# Nanobody substitutions against a DUF2007 domain protein

The target is a DUF2007 domain-containing protein from Negativibacillus massiliensis.

Target sequence: MDLVLLCTVPDNFQAEIIVAAMKENNIPVHKRDLGNAGMLNLLRGNSSEGEEIYVPRQDFCKAQEIFQGMGF

Starting nanobody, numbered sequentially along the chain: QVQLQESGGGSVQAGGSLTLSCAASGYNVFFFADGWFRQAPGKENEGVAAIRVHDGSTTYADSVKGRFTISRDNAKDTVYLRMNSLKPEDTAIYYCASEVLNYETGEEEDYWGQGTQVTVSS

Structure prediction before any mutation:
């Protein structure tokens, strides 16, 4: 499965609304929390915040339409 | 699920250059980011450089900016560290690392190589 970044949002609440919308539309989705310790955060001193939302490449256009329709 | 194999380490005179490679092998994973870390004798492990897979953006430690370049061949899942203008202070064991999504578990996992020695003589 080849994932692409759909969007980055500032907090988990917004991210969970998007995740729920993707699941309701049968789009596989992965949420990545930038605030947790990761290798990139080790270099940056863990200053990153927000949530990244990934979807399969094949679903990107549909996911993007759904996301844009949500008014974020 | 992922094995990381570093290569390209060795000994070089100050001012010299080396290129490290890290080949990732595995299946059923998606790579988010790769990085290089190093540990000198008696020191803590420190981050050297990182690259995000989705957009190719890079981050460097201040001590190596302008001298080191990280790059990634996404087709081969191989990350490189080109090290120029090497100093004795760069002497360390260099480790590659990868942040991945394990599709079987749905969990993010970190993988580390076993390290490659870089020695810079004055």
């Amino acid at each position: 499965m080849d994932l692409v970044l759909l969007c980055t949002v500032p907090d988990n609440f917004q991210a969970e609304i998007i995740v729920a919308a993707m699941k309701e539309n049968n789009i596989p989705v992965h949420k990545r929390d930038l605030g947790n310790a990761g290798m990139l955060n080790l270099l940056r001193g863990n200053s990153s915040e927000g949530e990244e939302i990934y979807v399969p490449r094949q679903d990107f256009c549909k996911a993007q339409e759904i996301f844009q329709g949500m008014g974020f | 699920q992922v094995q990381l194999q570093e290569s390209g380490g060795g000994s070089v005179q100050a001012g010299g250059s080396l290129t490290l490679s890290c080949a990732a092998s595995g299946y059923n994973v998606f790579f988010f980011a790769d990085g290089w870390f190093r540990q000198a004798p008696g020191k803590e492990n420190e981050g050297v450089a990182a690259i995000r897979v989705h957009d190719g953006s890079t981050t460097y430690a201040d001590s190596v900016k302008g001298r080191f370049t990280i790059s990634r061949d996404n087709a081969k899942d191989t990350v490189y560290l080109r090290m120029n203008s090497l100093k004795p202070e760069d002497t360390a064991i260099y480790y590659c690392a990868s942040e991945v999504l394990n599709y079987e578990t749905g969990e993010e996992e970190d993988y580390w190589g076993q390290g490659t020695q870089v020695t810079v003589s004055s």

All structures and binding effects described here are computed predictions, not experimental measurements.

## CDR1, CDR3 and the target's strands

Trial 1 applies A33D/E108D to the starting nanobody and is predicted to boost binding. In CDR1, Ala33 packs against target Leu40, whereas Asp33 forms a salt bridge with target Arg32. In CDR3, shortening Glu108 to Asp gives up its own bridge to that arginine and its packing, but keeps a hydrogen bond to target His30. The arginine thus trades one acidic partner for another, though neither substitution can be credited alone. This variant becomes the incumbent, the base for further substitutions.

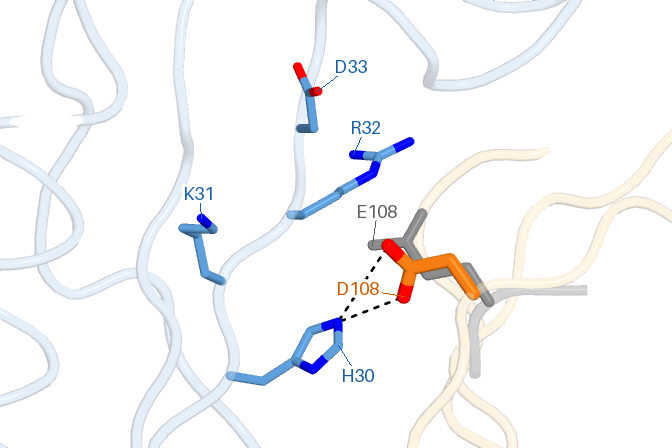
E108D beside target His30, Lys31 and Arg32, with the old side chain gray, the new one orange and target residues blue. Here and below, any dashes link polar atoms that lie close in one sampled model; the description keeps to bonds found in a majority of the models.

Trial 2, F30V/F32L/Y103Q, is predicted to diminish binding sharply. The incumbent's Phe30 and Phe32 both rest on target Tyr54, while its Tyr103 covers target Met1 and Leu3. The variant cannot be placed reliably, so its contacts are unknown, but removing these rings together plausibly strips away too much packing surface.

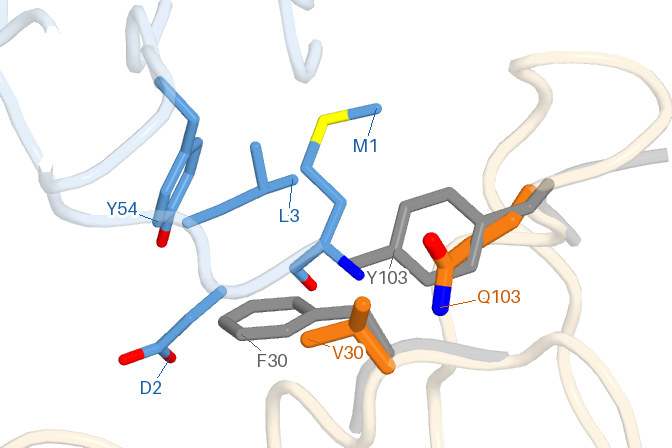
Y103Q and F30V near target Met1, Leu3 and Tyr54, with the variant laid onto the earlier pose.

Trial 3 combines F32L/R52E/Y103V and is predicted to be very damaging. Binder Leu32 keeps the phenylalanine's partners. Reversing the charge at CDR2 position 52 exchanges a salt bridge with target Glu52 for bridges with target Arg32 and Arg44. Val103, however, loses the tyrosine's packing and backbone hydrogen bond at target Met1 and only grazes Leu3. The new charge pairs may be unable to offset that loss.

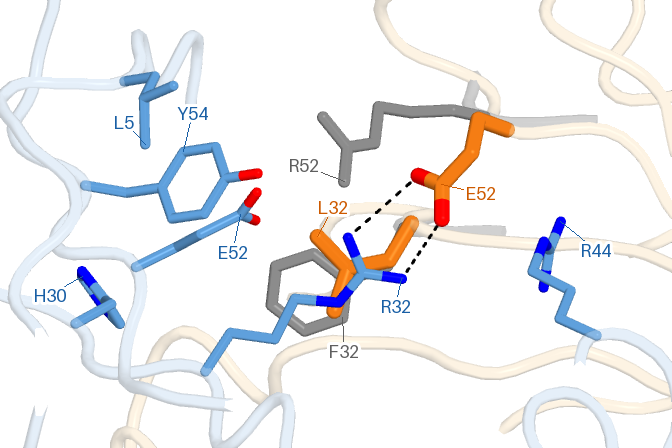
R52E and F32L among target Arg32, Arg44, Glu52 and Tyr54.

## CDR2 and neighbouring loops

In trial 4, H54R is predicted to be advantageous. Like the histidine, binder Arg54 packs on target Leu5, but it also takes over the salt bridge to target Glu52 from binder Arg52. Arginine probably suits this spot because its long aliphatic stem can lie against a leucine while its tip reaches an acid. The incumbent now carries H54R.

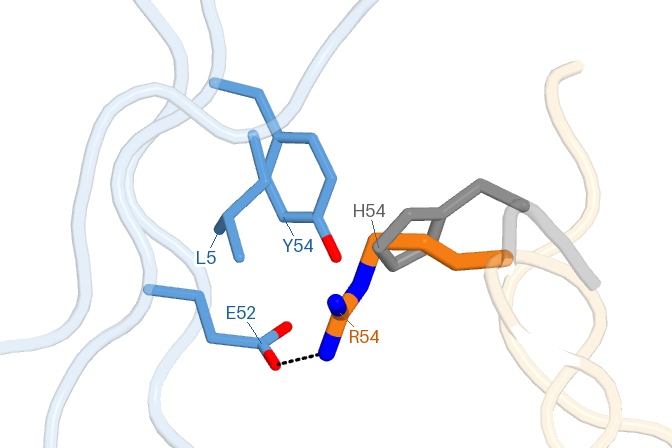
H54R next to target Leu5, Glu52 and Tyr54.

With R54K/L101I/G106Y in trial 5, predicted binding falls steeply. No dependable complex emerges to explain why. Lysine keeps the charge of binder Arg54 but lacks its broad head group, isoleucine reshapes the side chain resting on target His30, and tyrosine adds bulk at a flexible CDR3 glycine. Any of these could be responsible.

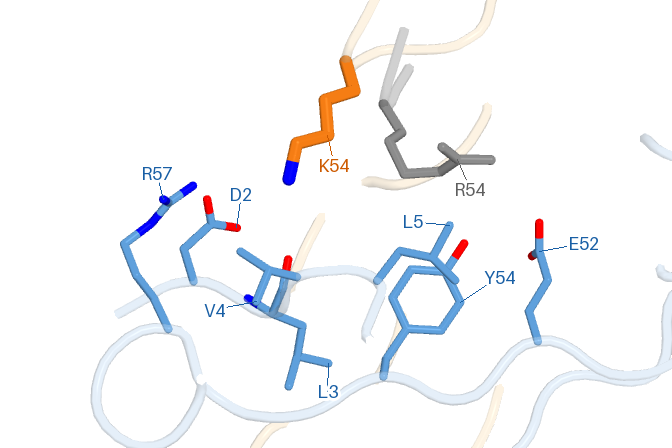
R54K with target Leu3, Leu5, Glu52 and Tyr54.

Trial 6 introduces S57Y/T59D/Y111V, which is predicted to boost binding. Binder Ser57 has no lasting contact, whereas Tyr57 packs on target Leu40. Asp59 keeps the threonine's contact with target Leu43 and adds a salt bridge to Arg44. Position 111 stays off the target. Binder Asp33 also gains packing on target Gly38 and hydrogen bonds to the backbone of Met39 and Leu40. A closer fit to this helix, hydrophobic but with a basic end, probably explains the gain. All three substitutions enter the incumbent.

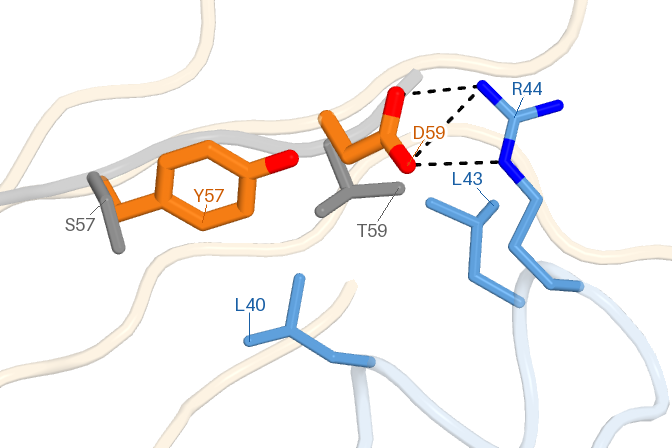
T59D and S57Y beside target Leu40, Leu43 and Arg44.

## CDR3 and the edges of the target helix

D108P, in trial 7, is predicted to diminish binding. Binder Asp108 hydrogen-bonds to target His30, while proline merely brushes Lys31. Its side chain cannot replace that bond, and its ring may also constrain CDR3 unfavorably. The incumbent keeps Asp108.

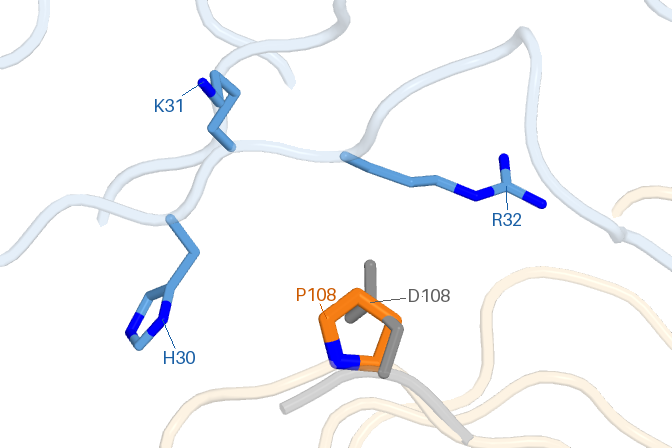
D108P near target His30, Lys31 and Arg32.

Trial 8 tests D34E/D59T/D108T and is predicted to be highly damaging. Binder Thr59 still packs on target Leu43 but cannot form the Arg44 salt bridge, and Thr108 loses the hydrogen bond to target His30. Position 34 is marginal with either acid, although its neighbour Asp33 loses part of its hold on the helix. These polar losses probably add up.

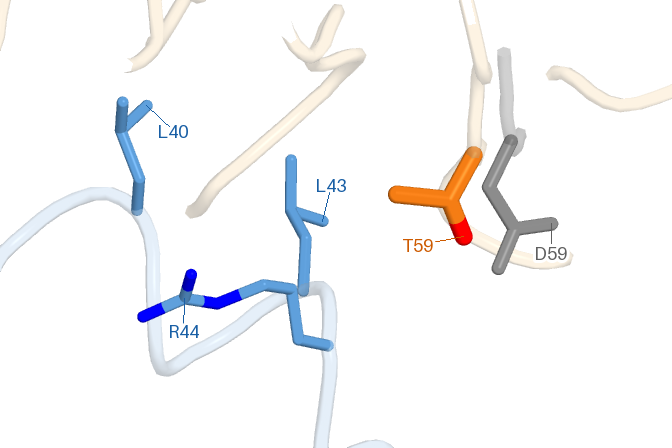
D59T beside target Leu40, Leu43 and Arg44.

For D34L/D59M/S98W, trial 9, the prediction is diminished binding. Binder Met59 spreads over target Leu40, Leu43 and Arg44, but the salt bridge disappears and binder Arg52 now sits near the like-charged Arg44. Positions 34 and 98 only skim target Met39, before and after. Binder Asp33 again loses its hydrogen bond to the Leu40 backbone. Extra hydrophobic contact seems a poor exchange for these polar interactions.

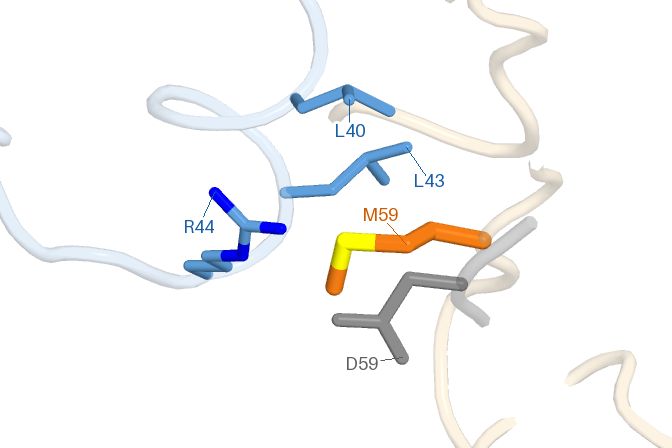
D59M against target Leu40, Leu43 and Arg44.

Trial 10, F32W/Y57F/E99R, is predicted to diminish binding greatly. Binder Trp32 adds contact with target His30, and Phe57 still packs on Leu40, although binder Phe30 loses target Tyr54. In CDR3, Glu99 forms a salt bridge with target Arg32 and a hydrogen bond to the Gly38 backbone; Arg99 gives up both and bonds to the Asn36 backbone instead. Reversing the charge beside a target arginine is the likeliest cause, though it is not tested alone.

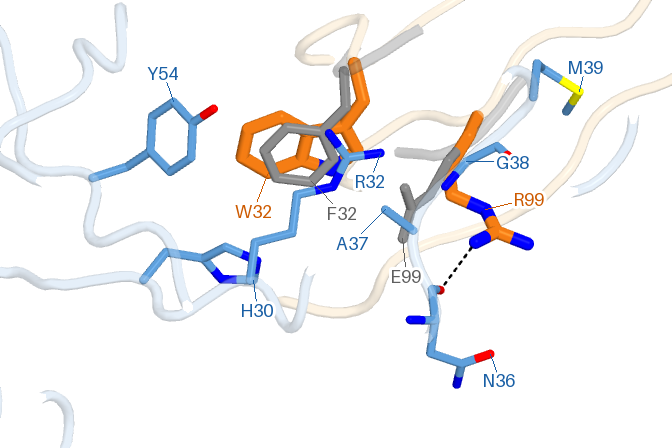
E99R and F32W among target His30, Arg32, Asn36, Gly38 and Tyr54.

In trial 11, L101S/Y103L is predicted to be severely damaging. Binder Leu101 packs on target His30, which the small serine scarcely reaches. Leu103 lacks the tyrosine's hydrogen bond to the target Met1 backbone and makes only glancing contact with Met1 and Leu3. This part of CDR3 appears to need side chains large enough to span the gap; hydrophobicity alone seems insufficient at 103.

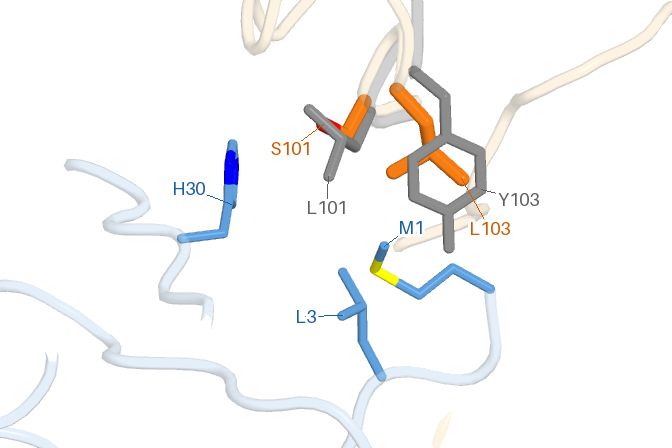
Y103L and L101S near target Met1, Leu3 and His30.

Trial 12 makes F30I/R54S/G106T, with a large predicted loss of binding. Binder Ile30 retains target Leu3 but loses the phenylalanine's contact with target Tyr54. Binder Ser54 hydrogen-bonds to target Glu52 yet gives up the packing on Leu5, which by now is the arginine's only steady contact. Position 106 goes from faint contact with target His30 to none that lasts. Reduced packing across the strands is a plausible explanation.

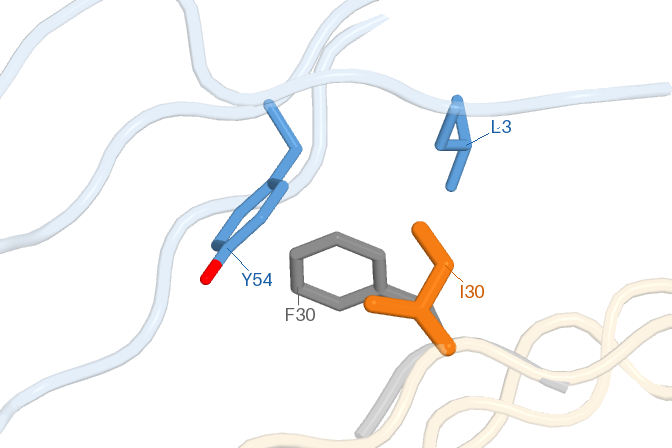
F30I by target Leu3 and Tyr54, with the old binder laid onto the new pose.

## Positions 59 and 108

The D59E/D108H pair in trial 13 is predicted to diminish binding substantially. Binder Glu59 preserves the salt bridge to target Arg44 and broadens the packing, though binder Tyr60 loses its backbone hydrogen bond to that arginine. His108 abandons the hydrogen bond to target His30 and leans on target Arg32, a less natural partner for histidine than for an acid.

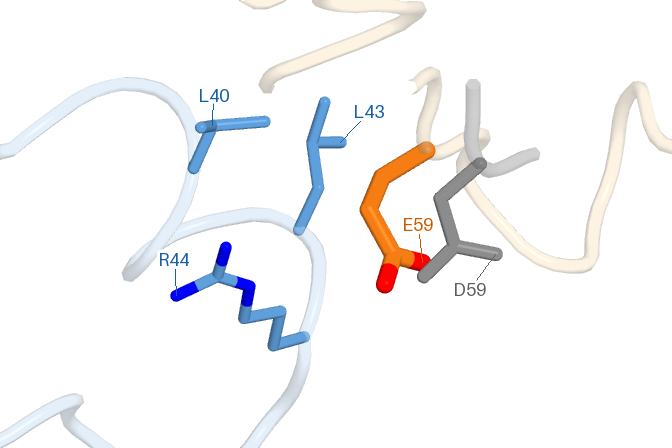
D59E, from the paired substitution, with target Leu40, Leu43 and Arg44.

Trial 14 takes D59E alone, and it is predicted to be tolerated, leaving binding about the same. The salt bridge to target Arg44 persists, and packing moves from Leu43 to Leu40 and Arg44. Binder Tyr60 again loses its hydrogen bond, while binder Lys65 no longer lies near the like-charged arginine. Either acid appears to serve, which points to D108H as the main liability in trial 13. The incumbent retains Asp59.

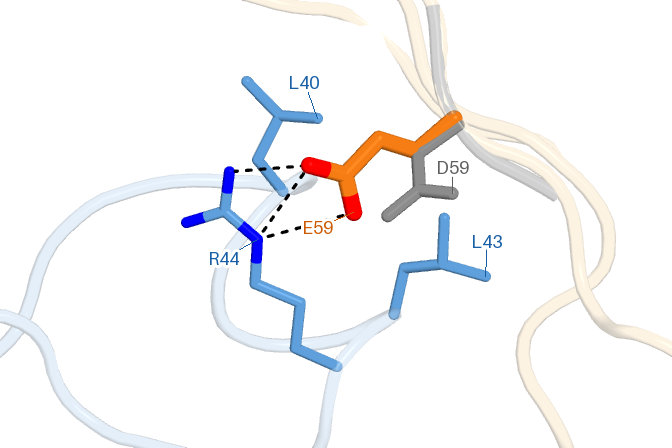
D59E alone, with target Leu40, Leu43 and Arg44.

R54V/D59T/D108T, trial 15, is predicted to be strongly damaging. As in trial 8, the threonines forfeit the salt bridge to target Arg44 and the hydrogen bond to target His30. Binder Val54 touches target Tyr54 instead of Leu5, and binder Asp33 loses its contacts with target Gly38 and Met39. Binder Arg52 recovers its bridge to target Glu52, apparently too little to compensate.

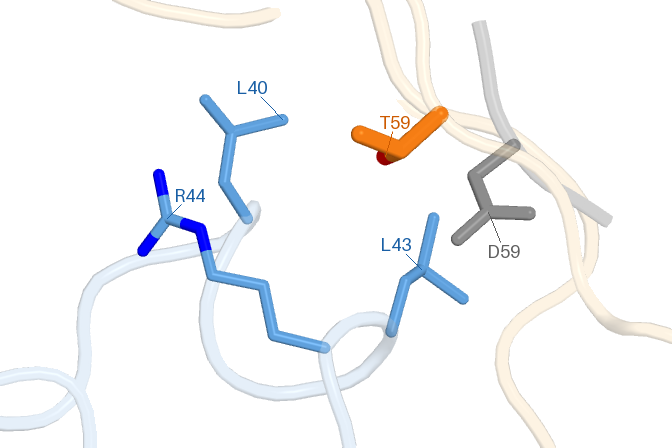
D59T near target Leu40, Leu43 and Arg44.

## CDR1 and CDR2 across the strands and helix

Trial 16 brings F30Q/R52M/R54V, and predicted binding drops heavily. In the incumbent, these positions pack on target Leu3 and Tyr54, on Leu40, and on Leu5, respectively. The variant has no trustworthy binding arrangement, so blame cannot be assigned, although it removes an aromatic ring and two positive charges at once.

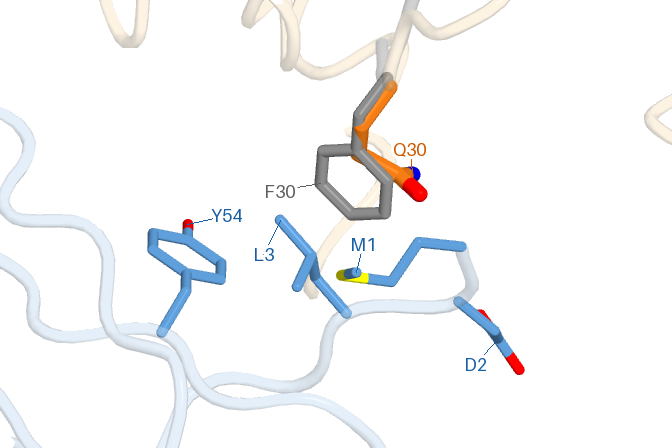
F30Q near target Leu3 and Tyr54, with the variant laid onto the earlier pose.

In trial 17, F30Q/F32I/D34L is predicted to diminish binding markedly. Binder Gln30 packs on target Leu3 and hydrogen-bonds to its backbone, but loses target Tyr54. Binder Ile32 makes only slight contact with target Arg32 and Tyr54, and position 34 remains peripheral. Flat rings probably cover the target's tyrosine and arginine better than these replacements can.

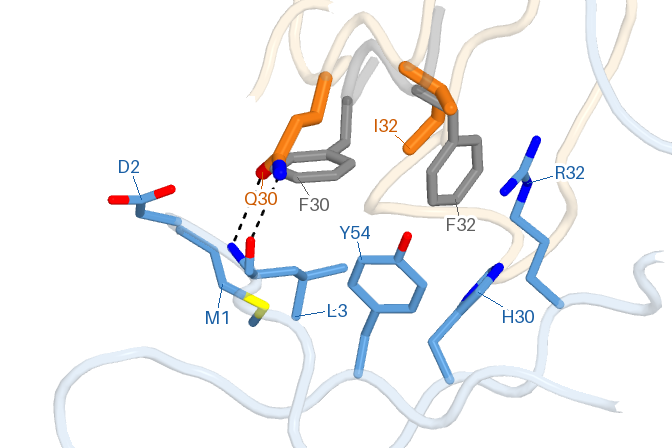
F30Q and F32I among target Leu3, His30, Arg32 and Tyr54.

Trial 18 is R54P, predicted to be very damaging on its own. Binder Pro54 contacts target Tyr54 in place of Leu5, and the nanobody shifts on the target. Binder Phe30 leaves that tyrosine for target Asp2 and Pro56, while binder Asp33 loses contact with Gly38 and its hydrogen bond to the Met39 backbone. Proline's short reach and rigid backbone may both contribute to a disturbance extending well beyond CDR2.

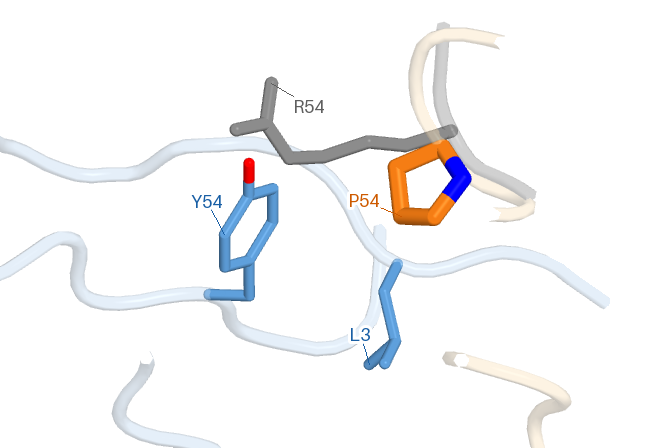
R54P by target Leu3 and Tyr54, with the old binder laid onto the new pose.

With D33Y in trial 19, binding is predicted to diminish sharply. Binder Tyr33 packs on target Arg32 and Leu40, but loses the aspartate's salt bridge and its hydrogen bonds to the Met39 and Leu40 backbone. Binder Ala50 and Arg52 also lose helix contacts, despite a new hydrogen bond from binder Tyr57 to target Arg44. A small carboxylate suits the exposed backbone amides at the start of a helix, whereas a bulky ring probably crowds them.

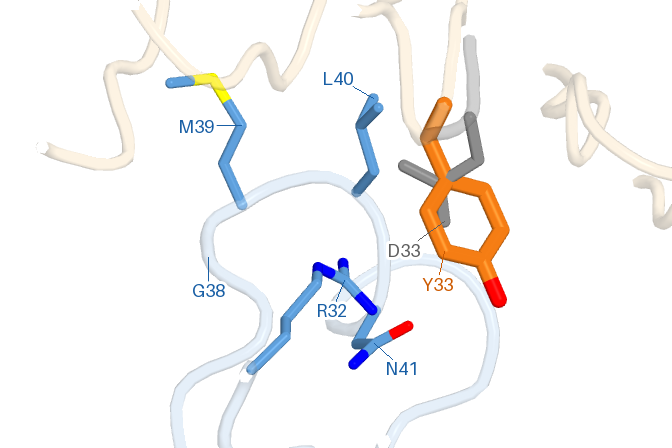
D33Y among target Arg32, Gly38, Met39 and Leu40.

## The whole interface

The best design is the incumbent from trial 6, carrying A33D/H54R/S57Y/T59D/E108D/Y111V. It is predicted to bind far better than the starting nanobody, and its interface is modelled with confidence.

Final sequence: QVQLQESGGGSVQAGGSLTLSCAASGYNVFFFDDGWFRQAPGKENEGVAAIRVRDGYTDYADSVKGRFTISRDNAKDTVYLRMNSLKPEDTAIYYCASEVLNYETGEDEDVWGQGTQVTVSS

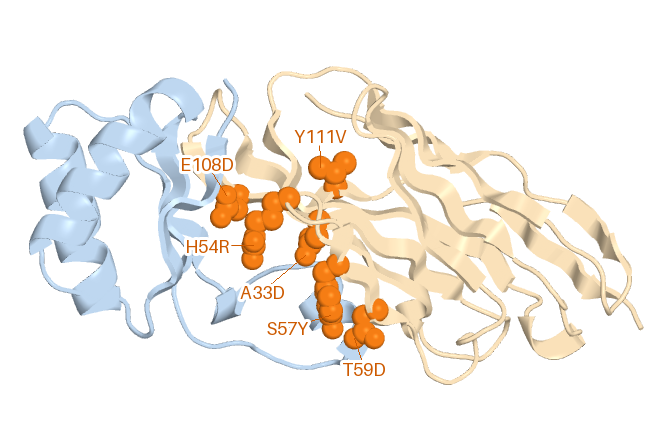
The final complex, with the target pale blue, the binder pale orange and side chains that differ from the start as orange spheres.

The predictions favor acids facing the target's arginines. Binder Asp33 pairs with target Arg32 while bonding to the start of the helix, and Glu99 shares that arginine. Asp or Glu at binder position 59 meets target Arg44, and Asp108 supplies a hydrogen bond to target His30.

On the target's strands and N-terminus, they favor large side chains: binder Phe30 and Phe32 around target Tyr54, Tyr103 over Met1 and Leu3, Leu101 on His30, and Arg54 along Leu5. The helix's Met39, Leu40, Leu42 and Leu43 take hydrophobic cover from binder Ala50, Tyr57 and Ala97 and from framework Phe37 and Trp112, of which only position 57 is varied here.

Single substitutions argue most directly against a bulky ring at binder position 33 and proline at 54 or 108. Combined substitutions suggest also avoiding non-aromatic residues at 30, 32 and 103, a positive charge at 99, and loss of the acids at 59 and 108, even where the replacement makes new contacts.